Editing a minibinder against a Methanobrevibacter ferritin/DPS domain-containing protein

The target is a ferritin/DPS domain-containing protein from Methanobrevibacter sp.

Target sequence: MRISDATYKQMNNLATLCFDANAIFDNLAYNLDYHYYNRIGKIVHLNIAHIMPEWADLITDQMLLLGGRPTRGAIGEYQEDIKDLKDIFYKILETMFNIRKNCSELIETADLNEDDEVRIFGEDFLKLINPFIKQSEEWLNAIEIMSANDLNIHIEEYTNFITK

Starting binder sequence: GKKYSDEELVEMRDEMLNKVDEKYDKEIKDKVRKKRKGEIEDPDFSLADFIIKTQDKQLAPRKKIRDKFKNLLKQNAKLDSQ

Folding the sequences together gives this model.
Amino acid sequence: MRISDATYKQMNNLATLCFDANAIFDNLAYNLDYHYYNRIGKIVHLNIAHIMPEWADLITDQMLLLGGRPTRGAIGEYQEDIKDLKDIFYKILETMFNIRKNCSELIETADLNEDDEVRIFGEDFLKLINPFIKQSEEWLNAIEIMSANDLNIHIEEYTNFITK
Amino acid sequence: GKKYSDEELVEMRDEMLNKVDEKYDKEIKDKVRKKRKGEIEDPDFSLADFIIKTQDKQLAPRKKIRDKFKNLLKQNAKLDSQ
């Protein structure tokens, strides 16, 4: 393995957090659809929840490239009926900044252990996370100035950073 | 020789890092709570920018701690080679 054990463990933990986030966001998308916020639910499902396994794949692909074997960590069980849009958007925001914090810890660990390929990977991965944090804020600002039903109708006008 | 074992140094390092993390995590959580309650009066305030900046700000004190204990562990390794 061309990476230290400490860096390997942090990479595997970050991938696990991405799979965990997929479960969190799928549950939020179910709640949105159930409560008739179907346009927001579609975006959360397809453009947030489904992106999390792709982020995990970026991490596990990098681990395999460096000779480390990825493993699947335990993820949470998410069954809460959260129907308030503010609470949903704060949950997305909190999940994203937790992933960002752990990405920063990976960068620090890689730097400490001179795992430069992982440090560079982590810096690039961090750039993927920031737009989703800002997207969550844009939705939080929008719900302050319009009703939940109006936001559901117009959600695409407030959705700029999820793809690409 | 050694004042502390490698294991003791790692435990001390991790405890100091956790205290730094607790401080900055609390700053973020307090700001999120205030934003949710409508207690932030600045109309130009960005919670996203605050979170990003605060997470980036904790890196310097964490690096200081990591560098300190890297040197202490290096001293232990030197004593073991004697």

All structures and binding effects described here are computed predictions, not measurements.

The first design makes the binder edits Ile28→Asp + Arg62→Ser and is predicted to bind far worse than the start. Ile28, in the first helix, lay against the target's Phe97, and Arg62, in the second, formed a salt bridge with the target's Glu108. The variant has no reliable placement on the target, and either loss could be responsible.

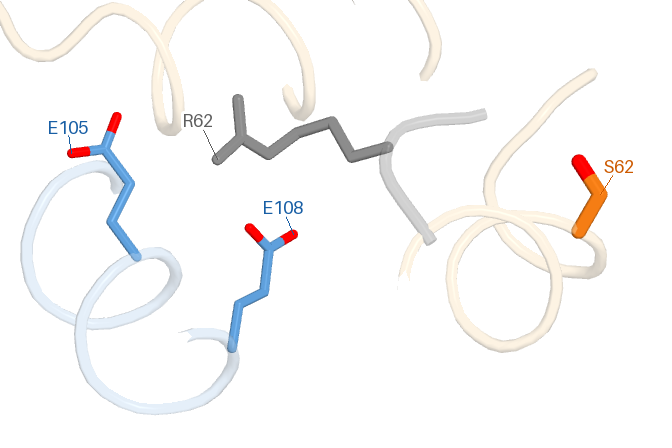
Arg62→Ser near target Glu105 and Glu108, with the variant overlaid on the earlier pose (old side chain gray, new one orange, target residues blue). In every panel, a dashed line is a polar contact in that particular model; a bond that most other predictions lack is treated as absent in the text.

With Phe45→Leu + Gln55→Leu, the modelled interface deteriorates sharply, and the binder's position becomes uncertain. Phe45, in the loop, only grazed the target's Glu137, whereas Gln55, in the second helix, hydrogen-bonded to the target's Arg100 and Phe97 backbone. Leucine's side chain cannot make those bonds, a plausible but unisolated cause.

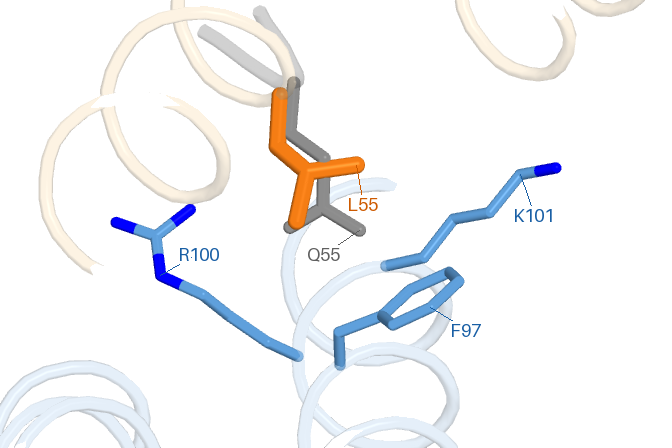
Gln55→Leu beside target Phe97, Arg100 and Lys101.

The loop edit Ser46→Tyr is predicted to weaken binding. Serine donated a hydrogen bond to the target's Glu137, while tyrosine merely rests against it. A hydroxyl held close to the backbone seems to suit this spot.

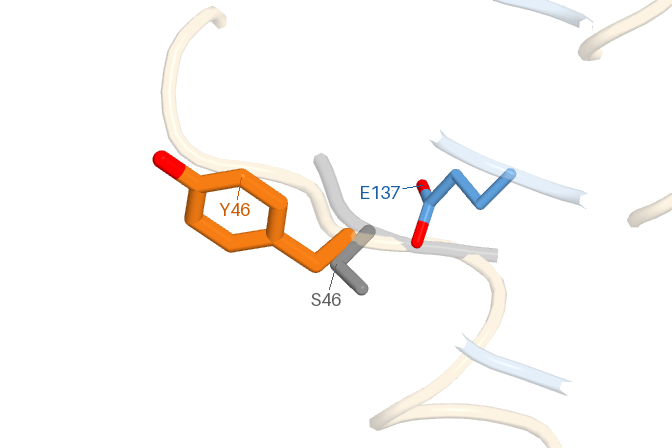
Ser46→Tyr beside target Glu137.

Lys70→Gln, in the second helix, leaves predicted binding about the same. Both side chains touch the target's Leu112, so the charge appears to matter little. The start remains the best design so far.

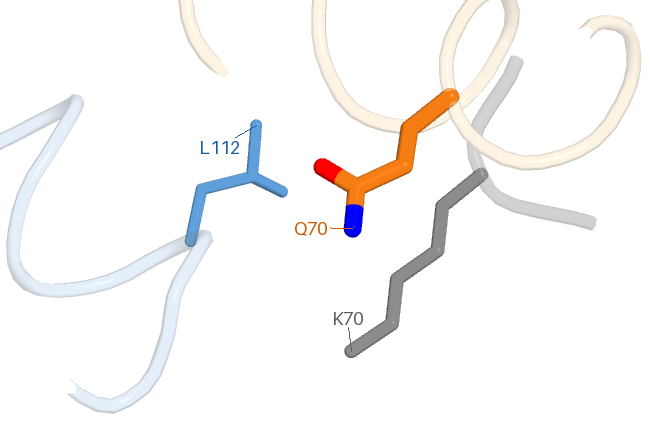
Lys70→Gln beside target Leu112.

Ala48→Lys is predicted to bind far worse. Near the beginning of the second helix, alanine nestled against the target's Ile133, Lys134 and Glu137, with its backbone hydrogen-bonded to Glu137. No dependable binding arrangement emerges with lysine, probably because its long, charged side chain does not fit there.

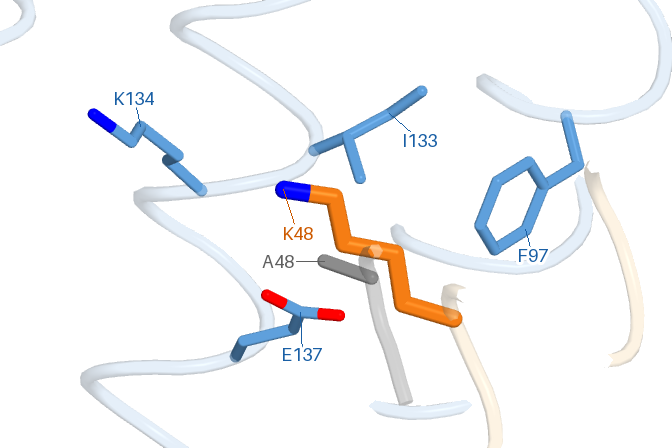
Ala48→Lys among target Phe97, Ile133, Lys134 and Glu137.

Asp21→Gly + Val32→Asn, both in the first helix, is predicted to weaken binding greatly. Glycine removes a like-charge pairing with the target's Glu105, which ought to help, but it also tends to destabilize helices. Valine sat against the target's Tyr90, whereas polar asparagine only brushes Tyr90 and Glu94. Either edit could account for the decline.

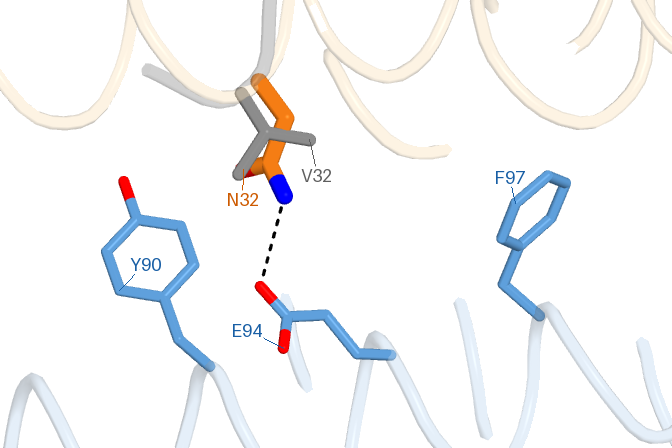
Val32→Asn near target Tyr90, Glu94 and Phe97.

The modelled interface also deteriorates severely with Ile51→Arg + Asp56→Asn in the second helix. Isoleucine contacted the target's Leu93 and Phe97. Arginine keeps Phe97 and pairs with the target's Glu94 but leaves Leu93, while neutral Asn56 gives up the salt bridge to the target's Arg100. The binder's Ile28 and Val32 lose their aromatic partners too, suggesting that one new ion pair cannot make up for disturbed hydrophobic packing.

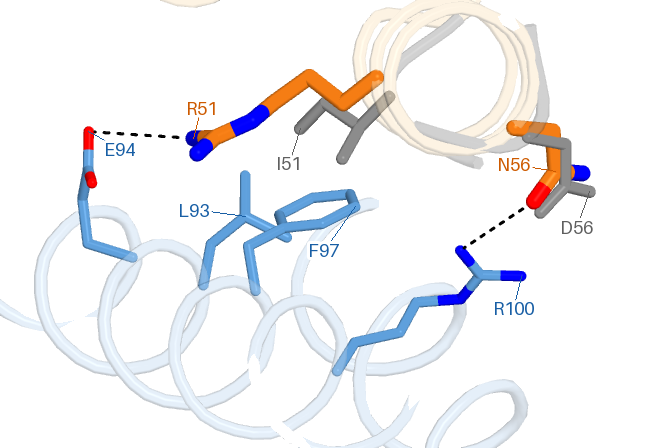
Ile51→Arg + Asp56→Asn with target Leu93, Glu94, Phe97 and Arg100.

Arg36→Ile, in the first helix, is predicted to bind worse. Arginine formed salt bridges with the target's Asp87 and Glu94 while lying along Tyr90. Isoleucine keeps Tyr90 and touches the target's Lys86 but cannot pair with the acids. New polar contacts from the binder's Lys35 apparently do not compensate.

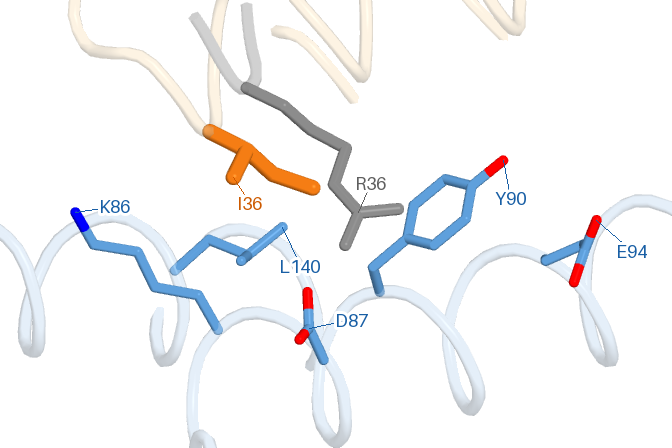
Arg36→Ile near target Lys86, Asp87, Tyr90, Glu94 and Leu140.

Arg36→Val + Ser46→Asp is likewise predicted to weaken binding. Valine retains Tyr90 without the salt bridges, and aspartate replaces the hydrogen bond to the target's Glu137 with a like charge. Both losses echo the single edits at these positions, though their shares cannot be separated.

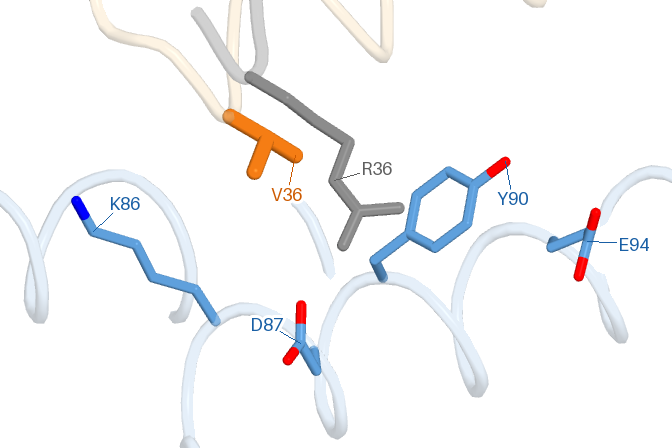
Arg36→Val near target Lys86, Asp87, Tyr90 and Glu94.

With Asp49→Gln + Asp56→Glu in the second helix, the modelled interface deteriorates. Gln49 loses the salt bridge to the target's Lys134, and Glu56, though still negative, hardly reaches the target's Arg100. Since neither asparagine nor glutamate preserved that pairing, position 56 may need both aspartate's charge and its length, although neither edit was tried alone.

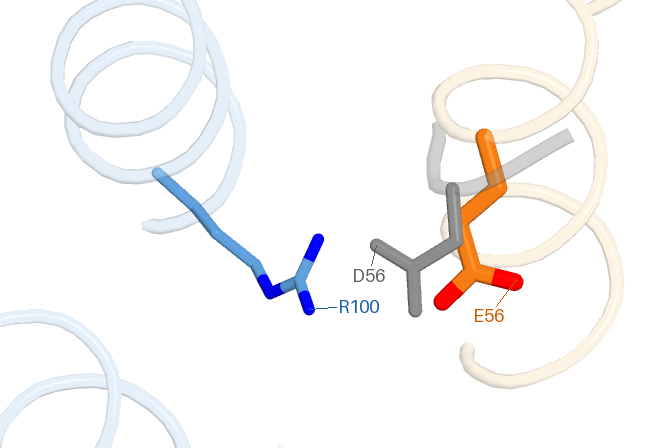
Asp56→Glu beside target Arg100.

Asp25→Glu, in the first helix, makes no appreciable difference to predicted binding. Either acid forms a salt bridge with the target's Lys101, so this site appears tolerant of length. The start is still the best design so far.

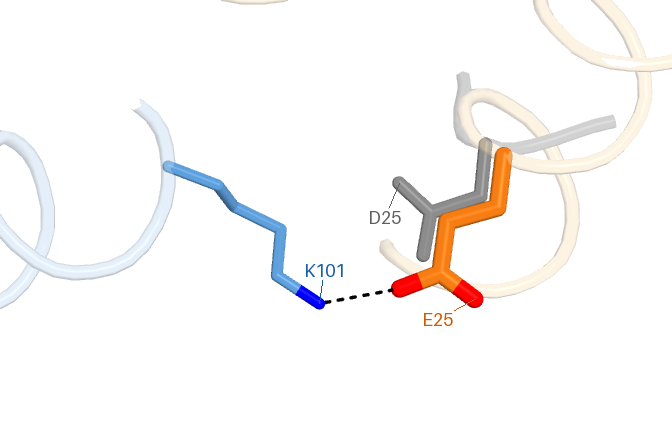
Asp25→Glu beside target Lys101.

Lys29→Tyr, also in the first helix, is predicted to strengthen binding. Lysine had no lasting target contact, whereas tyrosine lies against the target's Phe97, probably extending the hydrophobic cluster formed by the binder's Ile28 and Ile51. Farther away, the binder's Arg66 and Lys70 gain contacts around the target's Glu108 and Leu112. The edit is carried forward into the best design so far.

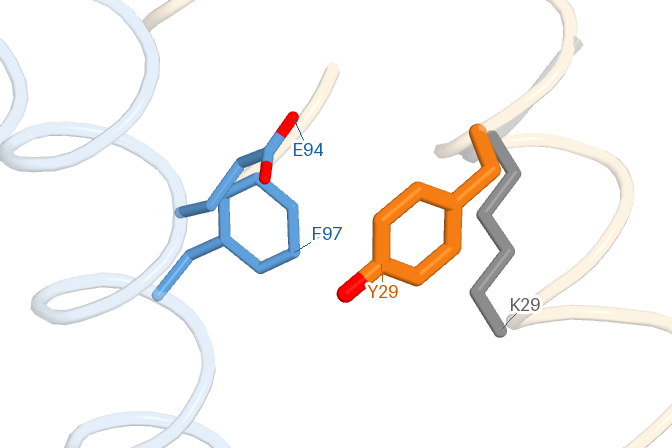
Lys29→Tyr near target Glu94 and Phe97.

Added to that design, Ile52→Val is predicted to bind worse. Isoleucine, in the second helix, touched the target's Arg100 and Asn130. Valine, one carbon smaller, keeps only Arg100, which suggests that the extra reach matters.

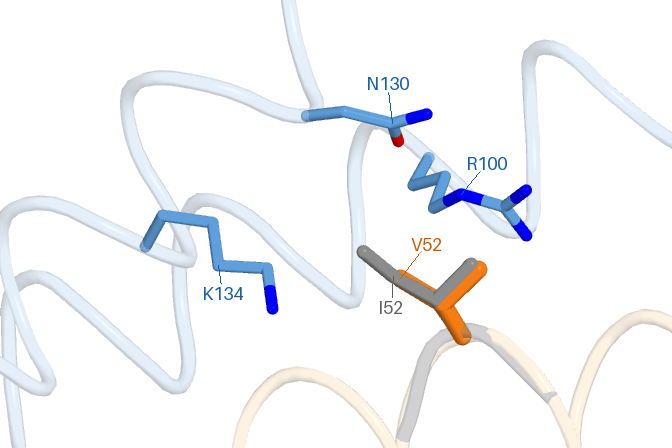
Ile52→Val near target Arg100, Asn130 and Lys134.

The modelled interface improves with Leu59→Arg + Arg66→His in the second helix. Leucine only skimmed the target's Ser104 and Glu108, while Arg59 forms a salt bridge with the target's Glu123. His66 stays against the target's Glu108 and Leu112 but loses arginine's salt bridge to Glu108. The new Glu123 pairing may explain the gain, though neither edit is isolated. Both join Tyr29 in the best design so far.

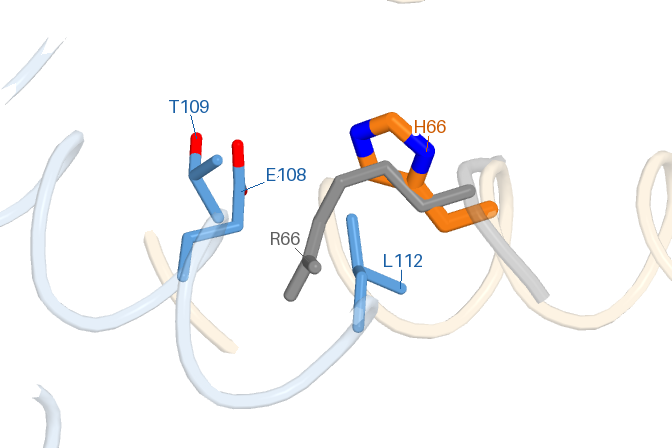
Arg66→His near target Glu108, Thr109 and Leu112.

Lys35→Phe, in the first helix, is predicted to bind about as well as that design and is not kept. It trades a hydrogen bond to the target's Asn141 for contact with the target's Tyr90 and Leu140, while the binder's Val32 loses touch with Phe97. The gains and losses seem to cancel.

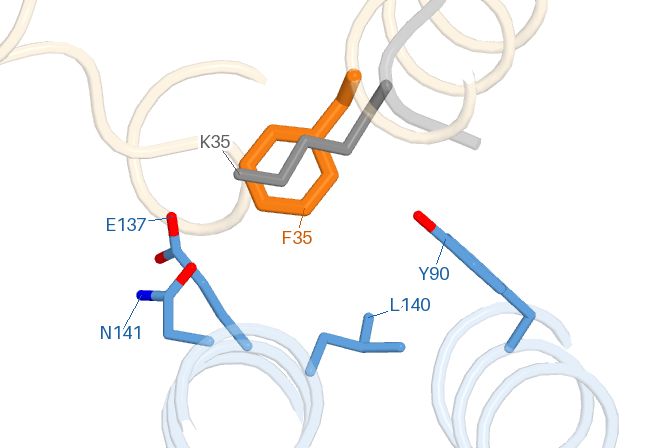
Lys35→Phe near target Tyr90, Glu137, Leu140 and Asn141.

The best design overall carries Lys29→Tyr + Leu59→Arg + Arg66→His. It has a confidently modelled interface and is predicted to bind far better than the start.

Final binder sequence: GKKYSDEELVEMRDEMLNKVDEKYDKEIYDKVRKKRKGEIEDPDFSLADFIIKTQDKQRAPRKKIHDKFKNLLKQNAKLDSQ

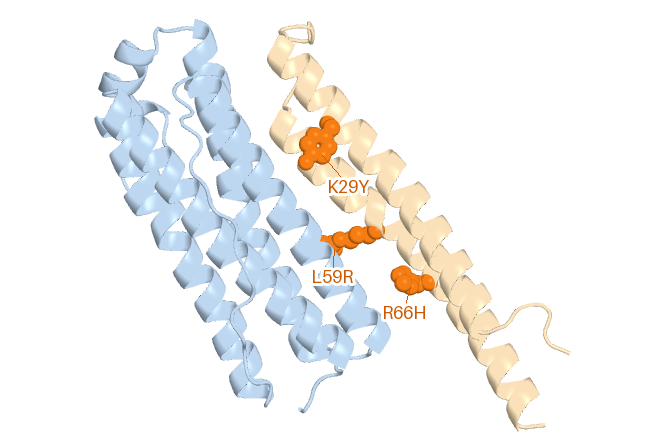
The final complex, with the target pale blue, the binder pale orange and side chains that differ from the start as orange spheres.

For this target, the predictions favor covering Tyr90, Leu93 and Phe97 with hydrophobic or aromatic side chains, here the binder's Ile28, Tyr29, Val32 and Ile51. They also favor a small residue at binder position 48, isoleucine's reach at 52, and hydrogen bonds from Ser46 to target Glu137 and from Gln55 to target Arg100 and the Phe97 backbone.

Around this core, the favored design matches charges. Binder arginines at 36, 59 and 62 meet the target's Asp87 and Glu94, Glu123, and Glu108, respectively, while binder acids at 25, 49 and 56 meet Lys101, Lys134 and Arg100. Positions 25, 35 and 70 tolerate the substitutions tried. The predictions argue against a long side chain at 48, tyrosine at 46, valine at 52 and aliphatic replacements for Arg36. On the less direct evidence of paired edits, they also disfavor polar residues at 28, 32 and 51, an acid at 46, and giving up the polar contacts at 49, 55, 56 and 62.